# A nanobody against the flagellar secretion chaperone FliS

The target is FliS from Borreliaceae: MIAKENIYKQTQINTSNPLSILIMLYDKAIQDLKVAKELIQDGNWQNGIKANEKIFHAQEIITELMSTLNFEQGGNISTNLLSIYSFLNKELENVLLKKEIHKIDNVIKQLQILNLAWKKLGKKENNITHNKLGINIVS

The starting nanobody, numbered sequentially along its chain: EVQLVESGGGLVQPGGSLTLSCAASGFTFSERSMAWYRQAPGKKRELVAFIFSSSYGLYMDSVKGRFTISRDNAKNSVYLQMNSLRAEDTAVYYCAARRPNSVDLSWGQGTLVTVSS

This is the structural model for those sequences.
């Protein structure tokens, strides 16, 4: 008989980094956009279709990021993030509709900056709680 | 109250296939992103696949090409088709629903998948 309470307690500890889903979404959006750039450079119509699919998937990921925002508790930070995400999705729309391919690089750069900021916040959060879990983060 | 009930786990030989199911209730399923996670003994629970409300699926590299996540909004269900199973796929598999306006997840109870000769 496995005690459900012990399993839930163990599970919460093992998945206690609440930022991991954000980092996963950022990483996948960046990966999709990098693949889209490579497909566009290869220059055939089939790769053009695949590139658009990757860009569209990146837009879906950014829209999912918007849905994570908590405006009641996040205040100005959530409002600023919504503005950034909206801008990035509009930039990708211009890539799809107006072929402004150079904008992909700017979107990747902005996502990388935000991703790094989340990773740094996760390290600070881990340092606060790591003593209880015996985990020491060096970076 | 969010409820997620997994089923379909079992014992399977390497190279075999299984389909996991998750029945969801207590929220507007068609508007919610869903995921499958797994936890092997002694390891952290890890993401396997994530599915948007649009049915677009994301996969971790370890399962890409072998696993397929899908959803049926009429049945409030999410599925994980697992093909070409390997011993390292042995784990308890958990269905999860991302809570709105949050990065937090609601979890099911899990279903055990054992890949062994």
């Amino acid at each position: 008989m496995i005690a459900k309470e012990n399993i839930y307690k163990q599970t919460q500890i093992n998945t206690s980094n609440p930022l991991s889903i954000l980092i996963m979404l950022y990483d996948k959006a960046i990966q999709d956009l990098k693949v889209a750039k490579e497909l566009i450079q290869d220059g055939n119509w089939q790769n053009g279709i695949k590139a658009n699919e990757k860009i569209f998937h990146a837009q879906e990921i950014i829209t999912e990021l918007m849905s994570t925002l908590n405006f009641e508790q996040g205040g100005n930070i959530s409002t600023n993030l919504l503005s950034i995400y909206s801008f990035l999705n509009k930039e990708l729309e211009n890539v799809l509709l107006k072929k402004e391919i150079h904008k992909i690089d700017n979107v990747i750069k902005q996502l990388q900056i935000l991703n790094l900021a989340w990773k740094k916040l996760g390290k600070k959060e881990n340092n606060i709680t790591h003593n209880k879990l015996g985990i020491n983060i060096v970076s | 109250e969010v409820q997620l009930v997994e089923s379909g786990g079992g014992l399977v030989q390497p190279g075999g296939s299984l389909t996991l199911s998750c029945a969801a209730s207590g929220f507007t399923f068609s508007e919610r992103s869903m995921a499958w996670y797994r936890q092997a003994p002694g390891k952290k629970r890890e993401l396997v696949a994530f599915i948007f409300s649009s049915s677009y699926g994301l996969y971790m590299d370890s399962v890409k090409g072998r696993f397929t996540i899908s959803r049926d909004n009429a049945k409030n269900s999410v599925y994980l088709q697992m093909n070409s199973l390997r011993a390292e796929d042995t784990a308890v598999y958990y269905c999860a629903a991302r809570r709105p306006n949050s990065v937090d997840l609601s979890w099911g109870q899990g279903t055990l998948v054992t890949v062994s000769s």

Every structure and binding outcome described here is computed, not measured.

## CDR2 and CDR3 against the target's helices

The first trial puts Tyr56Ser/Arg98Ser into the starting design, our initial reference. This variant is predicted to bind far more weakly. In the reference, Tyr56 of CDR2 hydrogen-bonds to the target's Asp32 and His57 and rests against His57 and Glu60. Arg98 of CDR3 forms a salt bridge with the target's Glu64, hydrogen-bonds to Ser67 and lies against Thr68. The variant has no reliable placement on FliS. Serine is probably too short to reach these partners, though the trial cannot tell us which loss matters more.

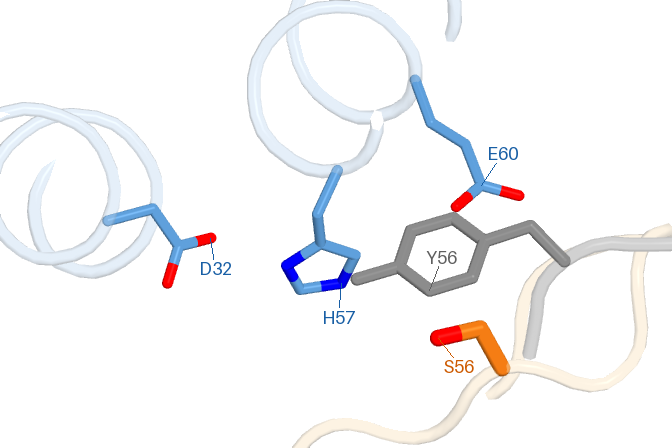
Tyr56Ser, with the old side chain in gray, the new one in orange, and target residues Asp32, His57 and Glu60 in blue. Only one of the repeated predictions is pictured each time, with dashes for its possible hydrogen bonds; a bond that most other predictions lack is treated as absent in the text.

Next comes Leu58Phe/Asp104Glu, which binds more favorably than the reference in the modelled complex. Leu58 of CDR2 touches the target's Met24 and Lys28, whereas phenylalanine meets Leu25 and Lys28. In CDR3, Asp104 only grazes the target's Pro18, while the longer glutamate lies against Ile137 and Val138 and hydrogen-bonds to the Val138 backbone. Binder Arg98 also engages target Ser67 more closely, although binder Arg45 and Phe50 let go of target Thr15 and Met24, respectively. Neither mutation can be credited alone, and both pass into the new reference.

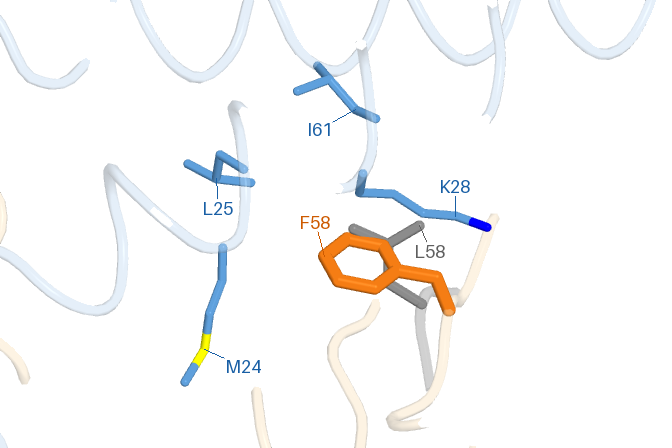
Leu58Phe beside target residues Met24, Leu25, Lys28 and Ile61.

Asn101Phe/Val103Asp is expected to make the nanobody a far poorer binder than the reference. Asn101 shares a backbone hydrogen bond with the target's Ser67. Val103 sits among the target's Pro18, Ile21, Leu22, Thr68, Ile135 and Ile137, its backbone bonded to that of Asn136. No dependable bound structure emerges for the variant. A charged aspartate would probably be costly in such nonpolar surroundings, but the phenylalanine could also be responsible.

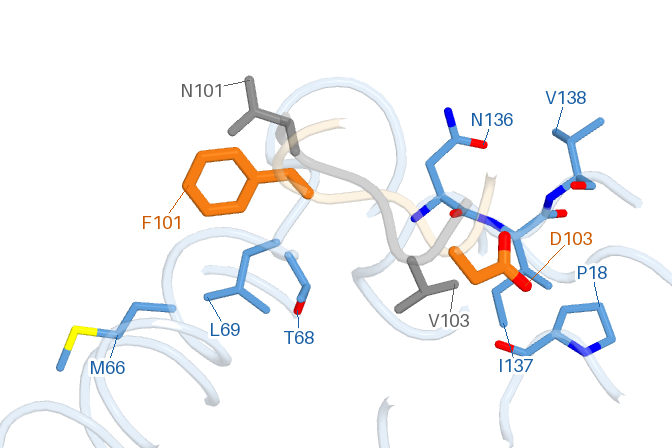
Asn101Phe/Val103Asp laid onto the reference pose, near target residues including Pro18, Thr68, Asn136 and Ile137.

With Tyr56Leu, predicted binding is on par with the reference. Leucine cannot make the tyrosine's hydrogen bonds to the target's Asp32 and His57, and leans instead on the target's Phe56 and Glu60. Meanwhile, target His57 gains a hydrogen bond from the backbone of binder Gly57 and a contact with binder Phe58. These new interactions may offset the lost ones. The reference keeps its tyrosine.

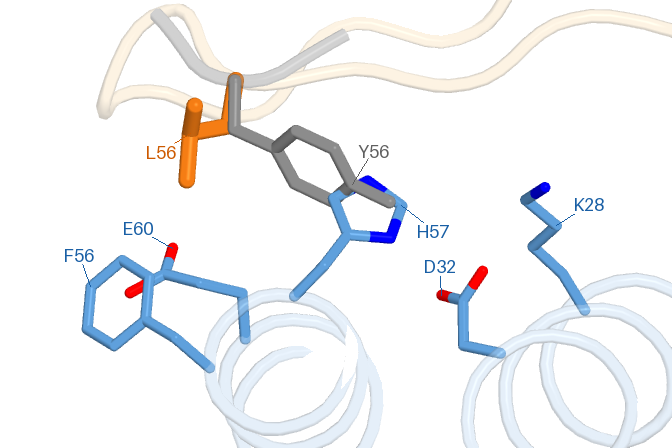
Tyr56Leu among target residues Lys28, Asp32, Phe56, His57 and Glu60.

## Around the target's Glu60 and Glu64

The interaction made by the Ser33Gly/Ser54Ala variant is predicted to lose much of the reference's strength. Ser33 of CDR1 hydrogen-bonds to the target's Glu64, and Ser54 of CDR2 to its Glu60. Both mutations remove a hydroxyl, and the variant cannot be positioned with confidence. A carboxylate at an interface generally needs donors to replace the water it sheds, which may be the job of these serines. Their separate contributions remain unknown.

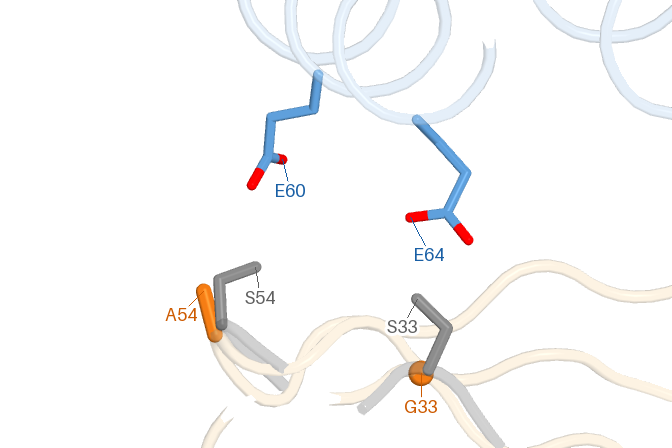
Ser33Gly/Ser54Ala laid onto the reference pose, with target residues Glu60 and Glu64.

The Phe52Leu variant is predicted to show stronger binding than the reference. Phe52 of CDR2 contacts the target's Ile61 and Glu64, and leucine keeps both while adding Glu60. Its neighbors adjust too: binder Phe50 and Phe58 pick up target Met24, and Tyr56 reaches target Ile61. In exchange, Phe50 leaves target Glu64 and Arg98 fits less closely against target Ser67. A smaller side chain that is still substantial and hydrophobic may let CDR2 settle better on the helices. Leu52 joins the reference.

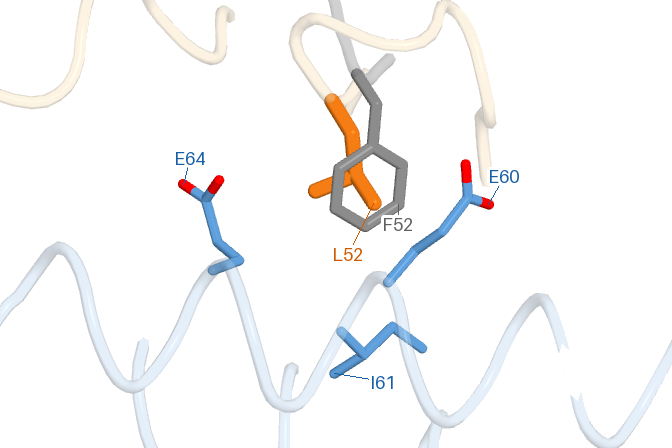
Phe52Leu against target residues Glu60, Ile61 and Glu64.

## CDR3 along the target's Ser67 and Thr68

In the computed complex, Arg98Leu/Ser102His binds far less favorably than the reference. Arg98 supplies the salt bridge to target Glu64, the hydrogen bond to Ser67 and the contact with Thr68, while Ser102 pairs its backbone with that of target Thr68. The variant's bound position is uncertain. Leucine offers neither the charge nor the donors of arginine, and histidine may be too bulky for the backbone pairing, so either mutation could explain the drop.

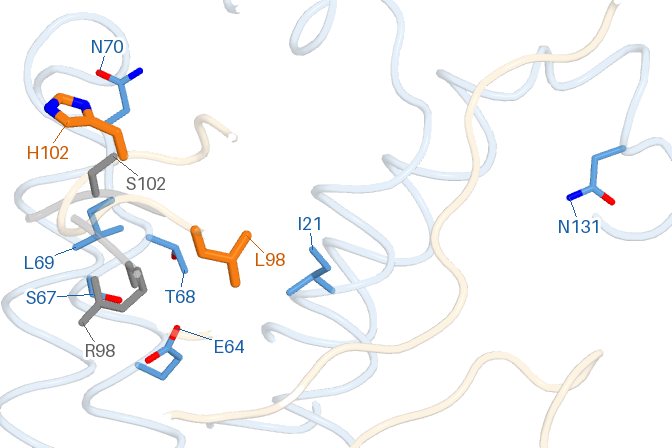
Arg98Leu/Ser102His near target residues including Ile21, Glu64, Ser67 and Thr68.

In predicted binding to FliS, Ser55Gly/Asn101Phe leaves the design far inferior to the reference. Position 55 in CDR2 makes no lasting contact as either residue. Phe101 keeps the backbone bond to target Ser67, but trades the asparagine's contact with Asn70 for Met66, Ser67 and Phe71, and the nanobody shifts on the target. Binder Tyr56 loses target Asp32 and Ile61 and bonds to Lys28 instead, while binder Leu47 loses target Met24. New contacts from binder Arg45 to target Ile13 and from binder Leu105 to target Val138 apparently do not compensate.

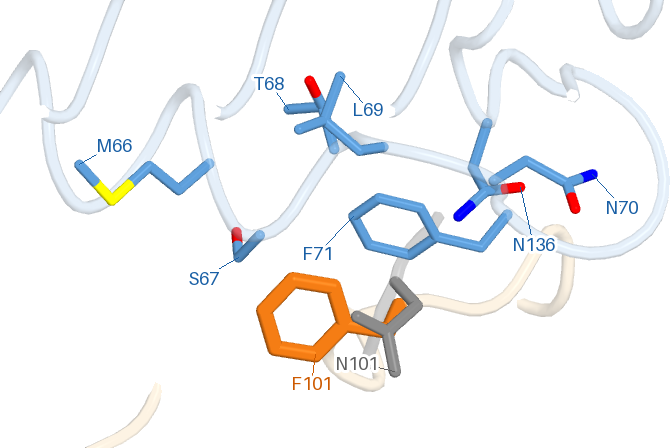
Asn101Phe among target residues including Met66, Ser67, Asn70 and Phe71.

Asn101Phe on its own is expected to give a far poorer binder than the reference. The asparagine bonds through its backbone to target Ser67 and touches Asn70, but with phenylalanine no trustworthy arrangement is found. This mutation is thus sufficient for a large predicted loss, without Ser55Gly. A bulky ring may be hard to accommodate where the two backbones come so close.

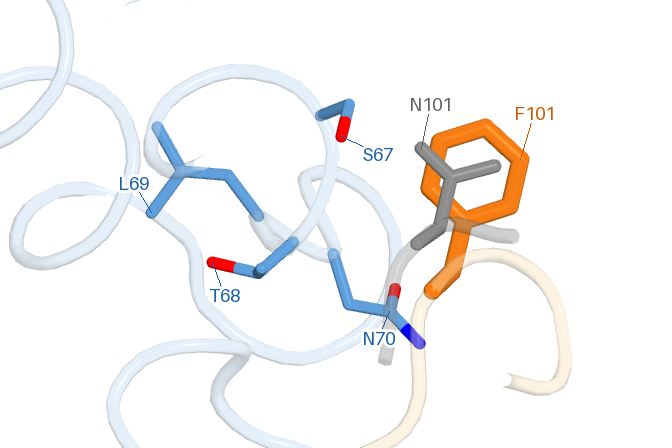
Asn101Phe laid onto the reference pose, beside target residues Ser67, Thr68, Leu69 and Asn70.

## The hydrophobic patch at the target's Ile21, Met24 and Leu25

Phe58Leu restores the starting residue, and the modelled interaction gains strength over the reference. Both side chains touch the target's Met24, Leu25 and Lys28, so the changes in contacts lie elsewhere. Framework Leu47 gains target Ser20 and Ile21, and binder Phe50 exchanges target Met24 for Glu64. Leucine may leave its neighbors more room. Phe58 originally arrived together with Glu104, while position 52 was still phenylalanine, so it may have suited that setting or may never have helped. Leu58 is carried forward.

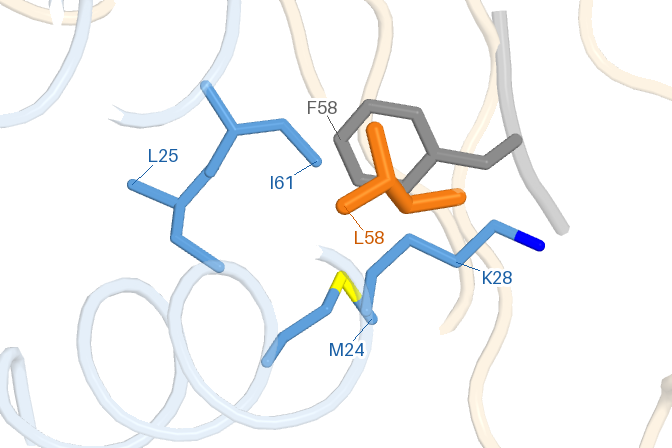
Phe58Leu beside target residues Met24, Leu25, Lys28 and Ile61.

The Phe50Val variant is predicted to bind more weakly than this reference. The ring of Phe50, in CDR2, spans the target's Ile21, Leu25 and Glu64, whereas valine touches only Met24. Hydrophobic character alone seems insufficient here, and the side chain probably needs the size to cover the patch.

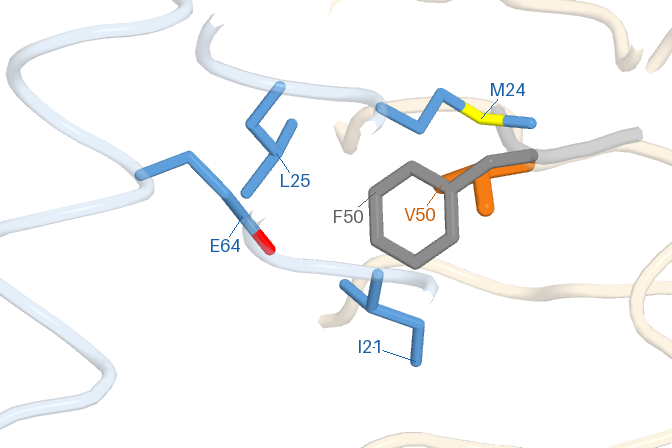
Phe50Val with target residues Ile21, Met24, Leu25 and Glu64.

## Backbones and side chains of CDR3 and CDR2

As modelled, the Arg99Pro/Glu104Asp variant binds far less favorably than the reference. Neither CDR3 position holds a persistent contact before or after, as Glu104 no longer shows its earlier ones. Yet Arg98 loses its salt bridge to target Glu64, and Asn101 and Ser102 lose their backbone bonds to target Ser67 and Thr68. Proline restricts the backbone and may reshape the loop. It is the likelier cause, since the starting design makes those bonds with Asp104, but no trial isolates it.

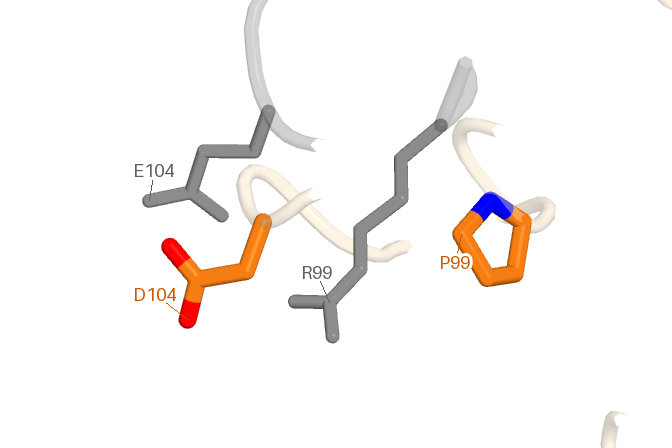
Arg99Pro/Glu104Asp, with the reference laid onto the variant's pose and no target residue near enough to draw.

According to the predictions, Leu52Gly makes the nanobody far inferior to the reference at binding FliS. Leu52 rests against the target's Glu60 and Glu64, while glycine maintains no contact, and framework Met60 also loses target Met24. Since leucine is favored over phenylalanine as well, this position appears to prefer intermediate bulk. Removing the side chain probably leaves a gap and loosens the loop.

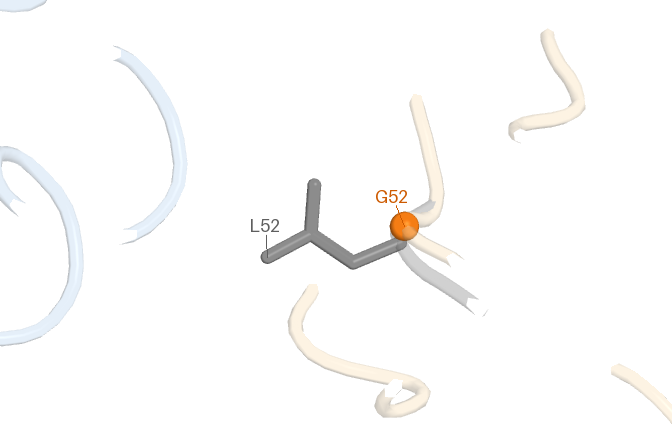
Leu52Gly, with the reference laid onto the variant's pose and no target residue within drawing distance.

With Ser102Ile, the design is computed to be a much poorer binder than the reference. The serine's backbone bond to target Thr68 disappears, and isoleucine finds no stable partner. Binder Val103 also comes away from target Leu22 and Thr68, and binder Leu105 from target Ile21. A larger, branched side chain may keep this stretch of CDR3 from lying close, which would explain how a side-chain change breaks a backbone bond.

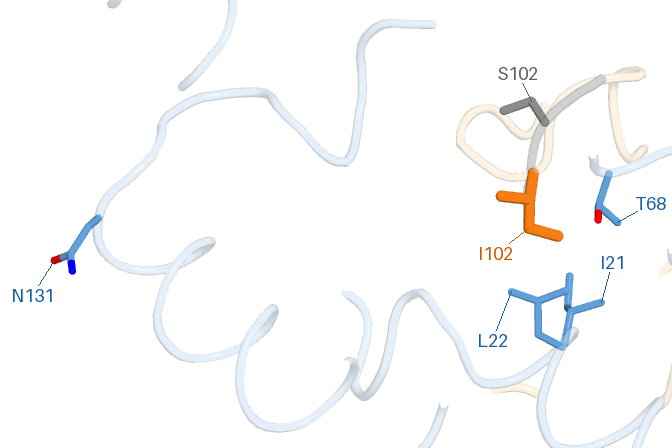
Ser102Ile near target residues Ile21, Leu22, Thr68 and Asn131.

The interaction made by Leu52Tyr/Arg98Trp is expected to be far weaker than that of the reference. Both original residues meet the target's Glu64, with Leu52 also touching Glu60 and Arg98 engaging Ser67 and Thr68. The variant yields no convincing complex. Large aromatic side chains may crowd this area, and tryptophan cannot form the salt bridge, but the effects are not separated.

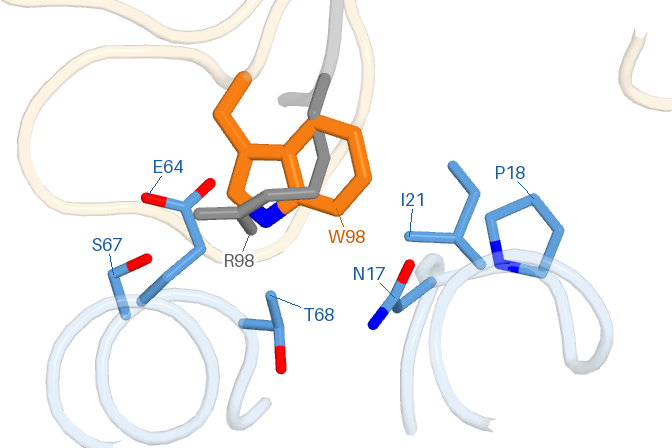
Arg98Trp near target residues including Ile21, Glu64, Ser67 and Thr68.

The Arg98Trp/Glu104Tyr variant is predicted to show much weaker binding than the reference. Trp98 lies against the target's Ile21, Leu25, Glu64 and Thr68, but lacks the arginine's salt bridge to Glu64 and hydrogen bonds to Ser67. Position 104 has no consistent partner as either residue. The added nonpolar contact probably cannot replace the polar bonds, although an indirect effect of Tyr104 remains possible.

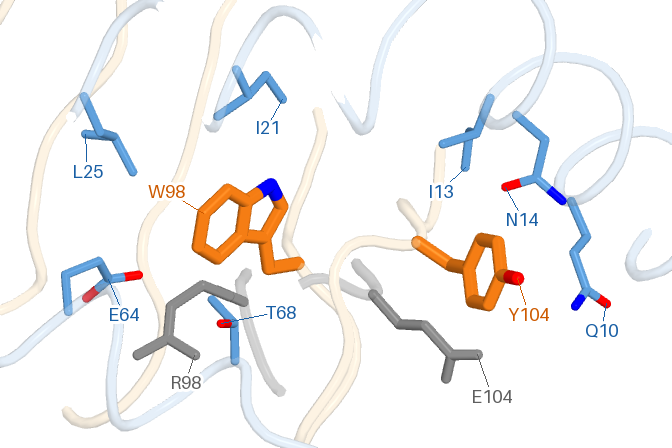
Arg98Trp/Glu104Tyr with target residues including Ile13, Ile21, Leu25, Glu64 and Thr68.

In the predicted complex, Leu58Phe/Asn101Thr binds far less favorably than the reference. Leu58 covers the target's Met24, Leu25 and Lys28, and Asn101 makes the backbone bond to Ser67, but the variant's placement is too uncertain to compare contacts. Phenylalanine at 58 is already disfavored in this background, and threonine, which branches next to the backbone, may add strain in CDR3.

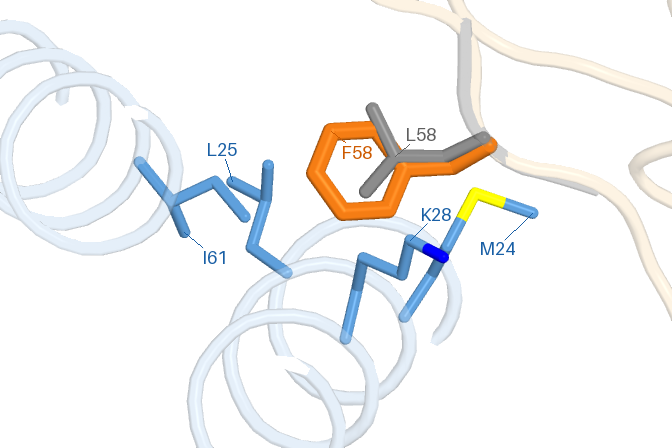
Leu58Phe laid onto the reference pose, with target residues Met24, Leu25, Lys28 and Ile61.

## The whole interface

The best design overall is the Phe52Leu/Asp104Glu variant of the starting nanobody, and it is predicted to bind far better than the start, with a confidently modelled interface.

Its sequence is: EVQLVESGGGLVQPGGSLTLSCAASGFTFSERSMAWYRQAPGKKRELVAFILSSSYGLYMDSVKGRFTISRDNAKNSVYLQMNSLRAEDTAVYYCAARRPNSVELSWGQGTLVTVSS

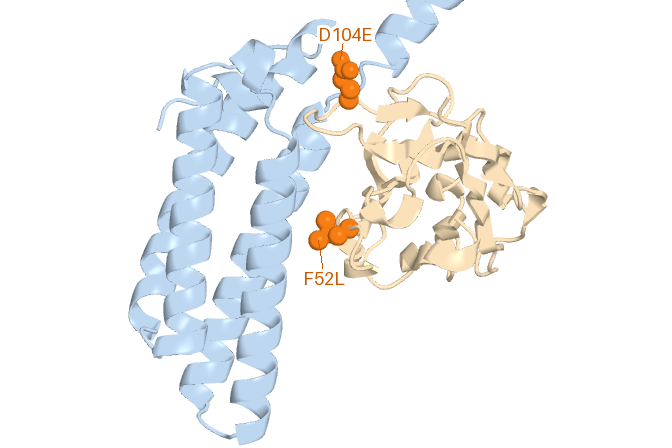
The final complex, with the target in pale blue, the binder in pale orange, and the Phe52Leu and Asp104Glu side chains as orange spheres.

The predictions favor a binder that covers the target's Ile21, Leu22, Met24 and Leu25 with hydrophobic side chains, supplied here by Leu47, Phe50, Leu58, Met60, Val103 and Leu105. Size matters at the positions tested: phenylalanine is preferred to valine at binder position 50, but leucine to phenylalanine at 58 in the final setting. Position 52, against the target's Glu60 and Glu64, also does best with leucine.

They also favor polar partners for those glutamates, namely the binder's Ser33, Ser54 and Arg98, although these residues are only ever replaced in double mutants. In CDR3, the compact Asn101 and Ser102 appear to support backbone pairing with the target's Ser67 and Thr68. Binder position 56 accepts either tyrosine or leucine, and the final contacts do not explain any benefit from Glu104.

The changes to avoid, on these predictions, are bulky side chains at binder positions 101 and 102, glycine at 52 and a smaller residue at 50. Paired mutations also argue, less directly, against removing Arg98 or the serine hydroxyls at 33 and 54, placing a negative charge at 103, or introducing proline at 99.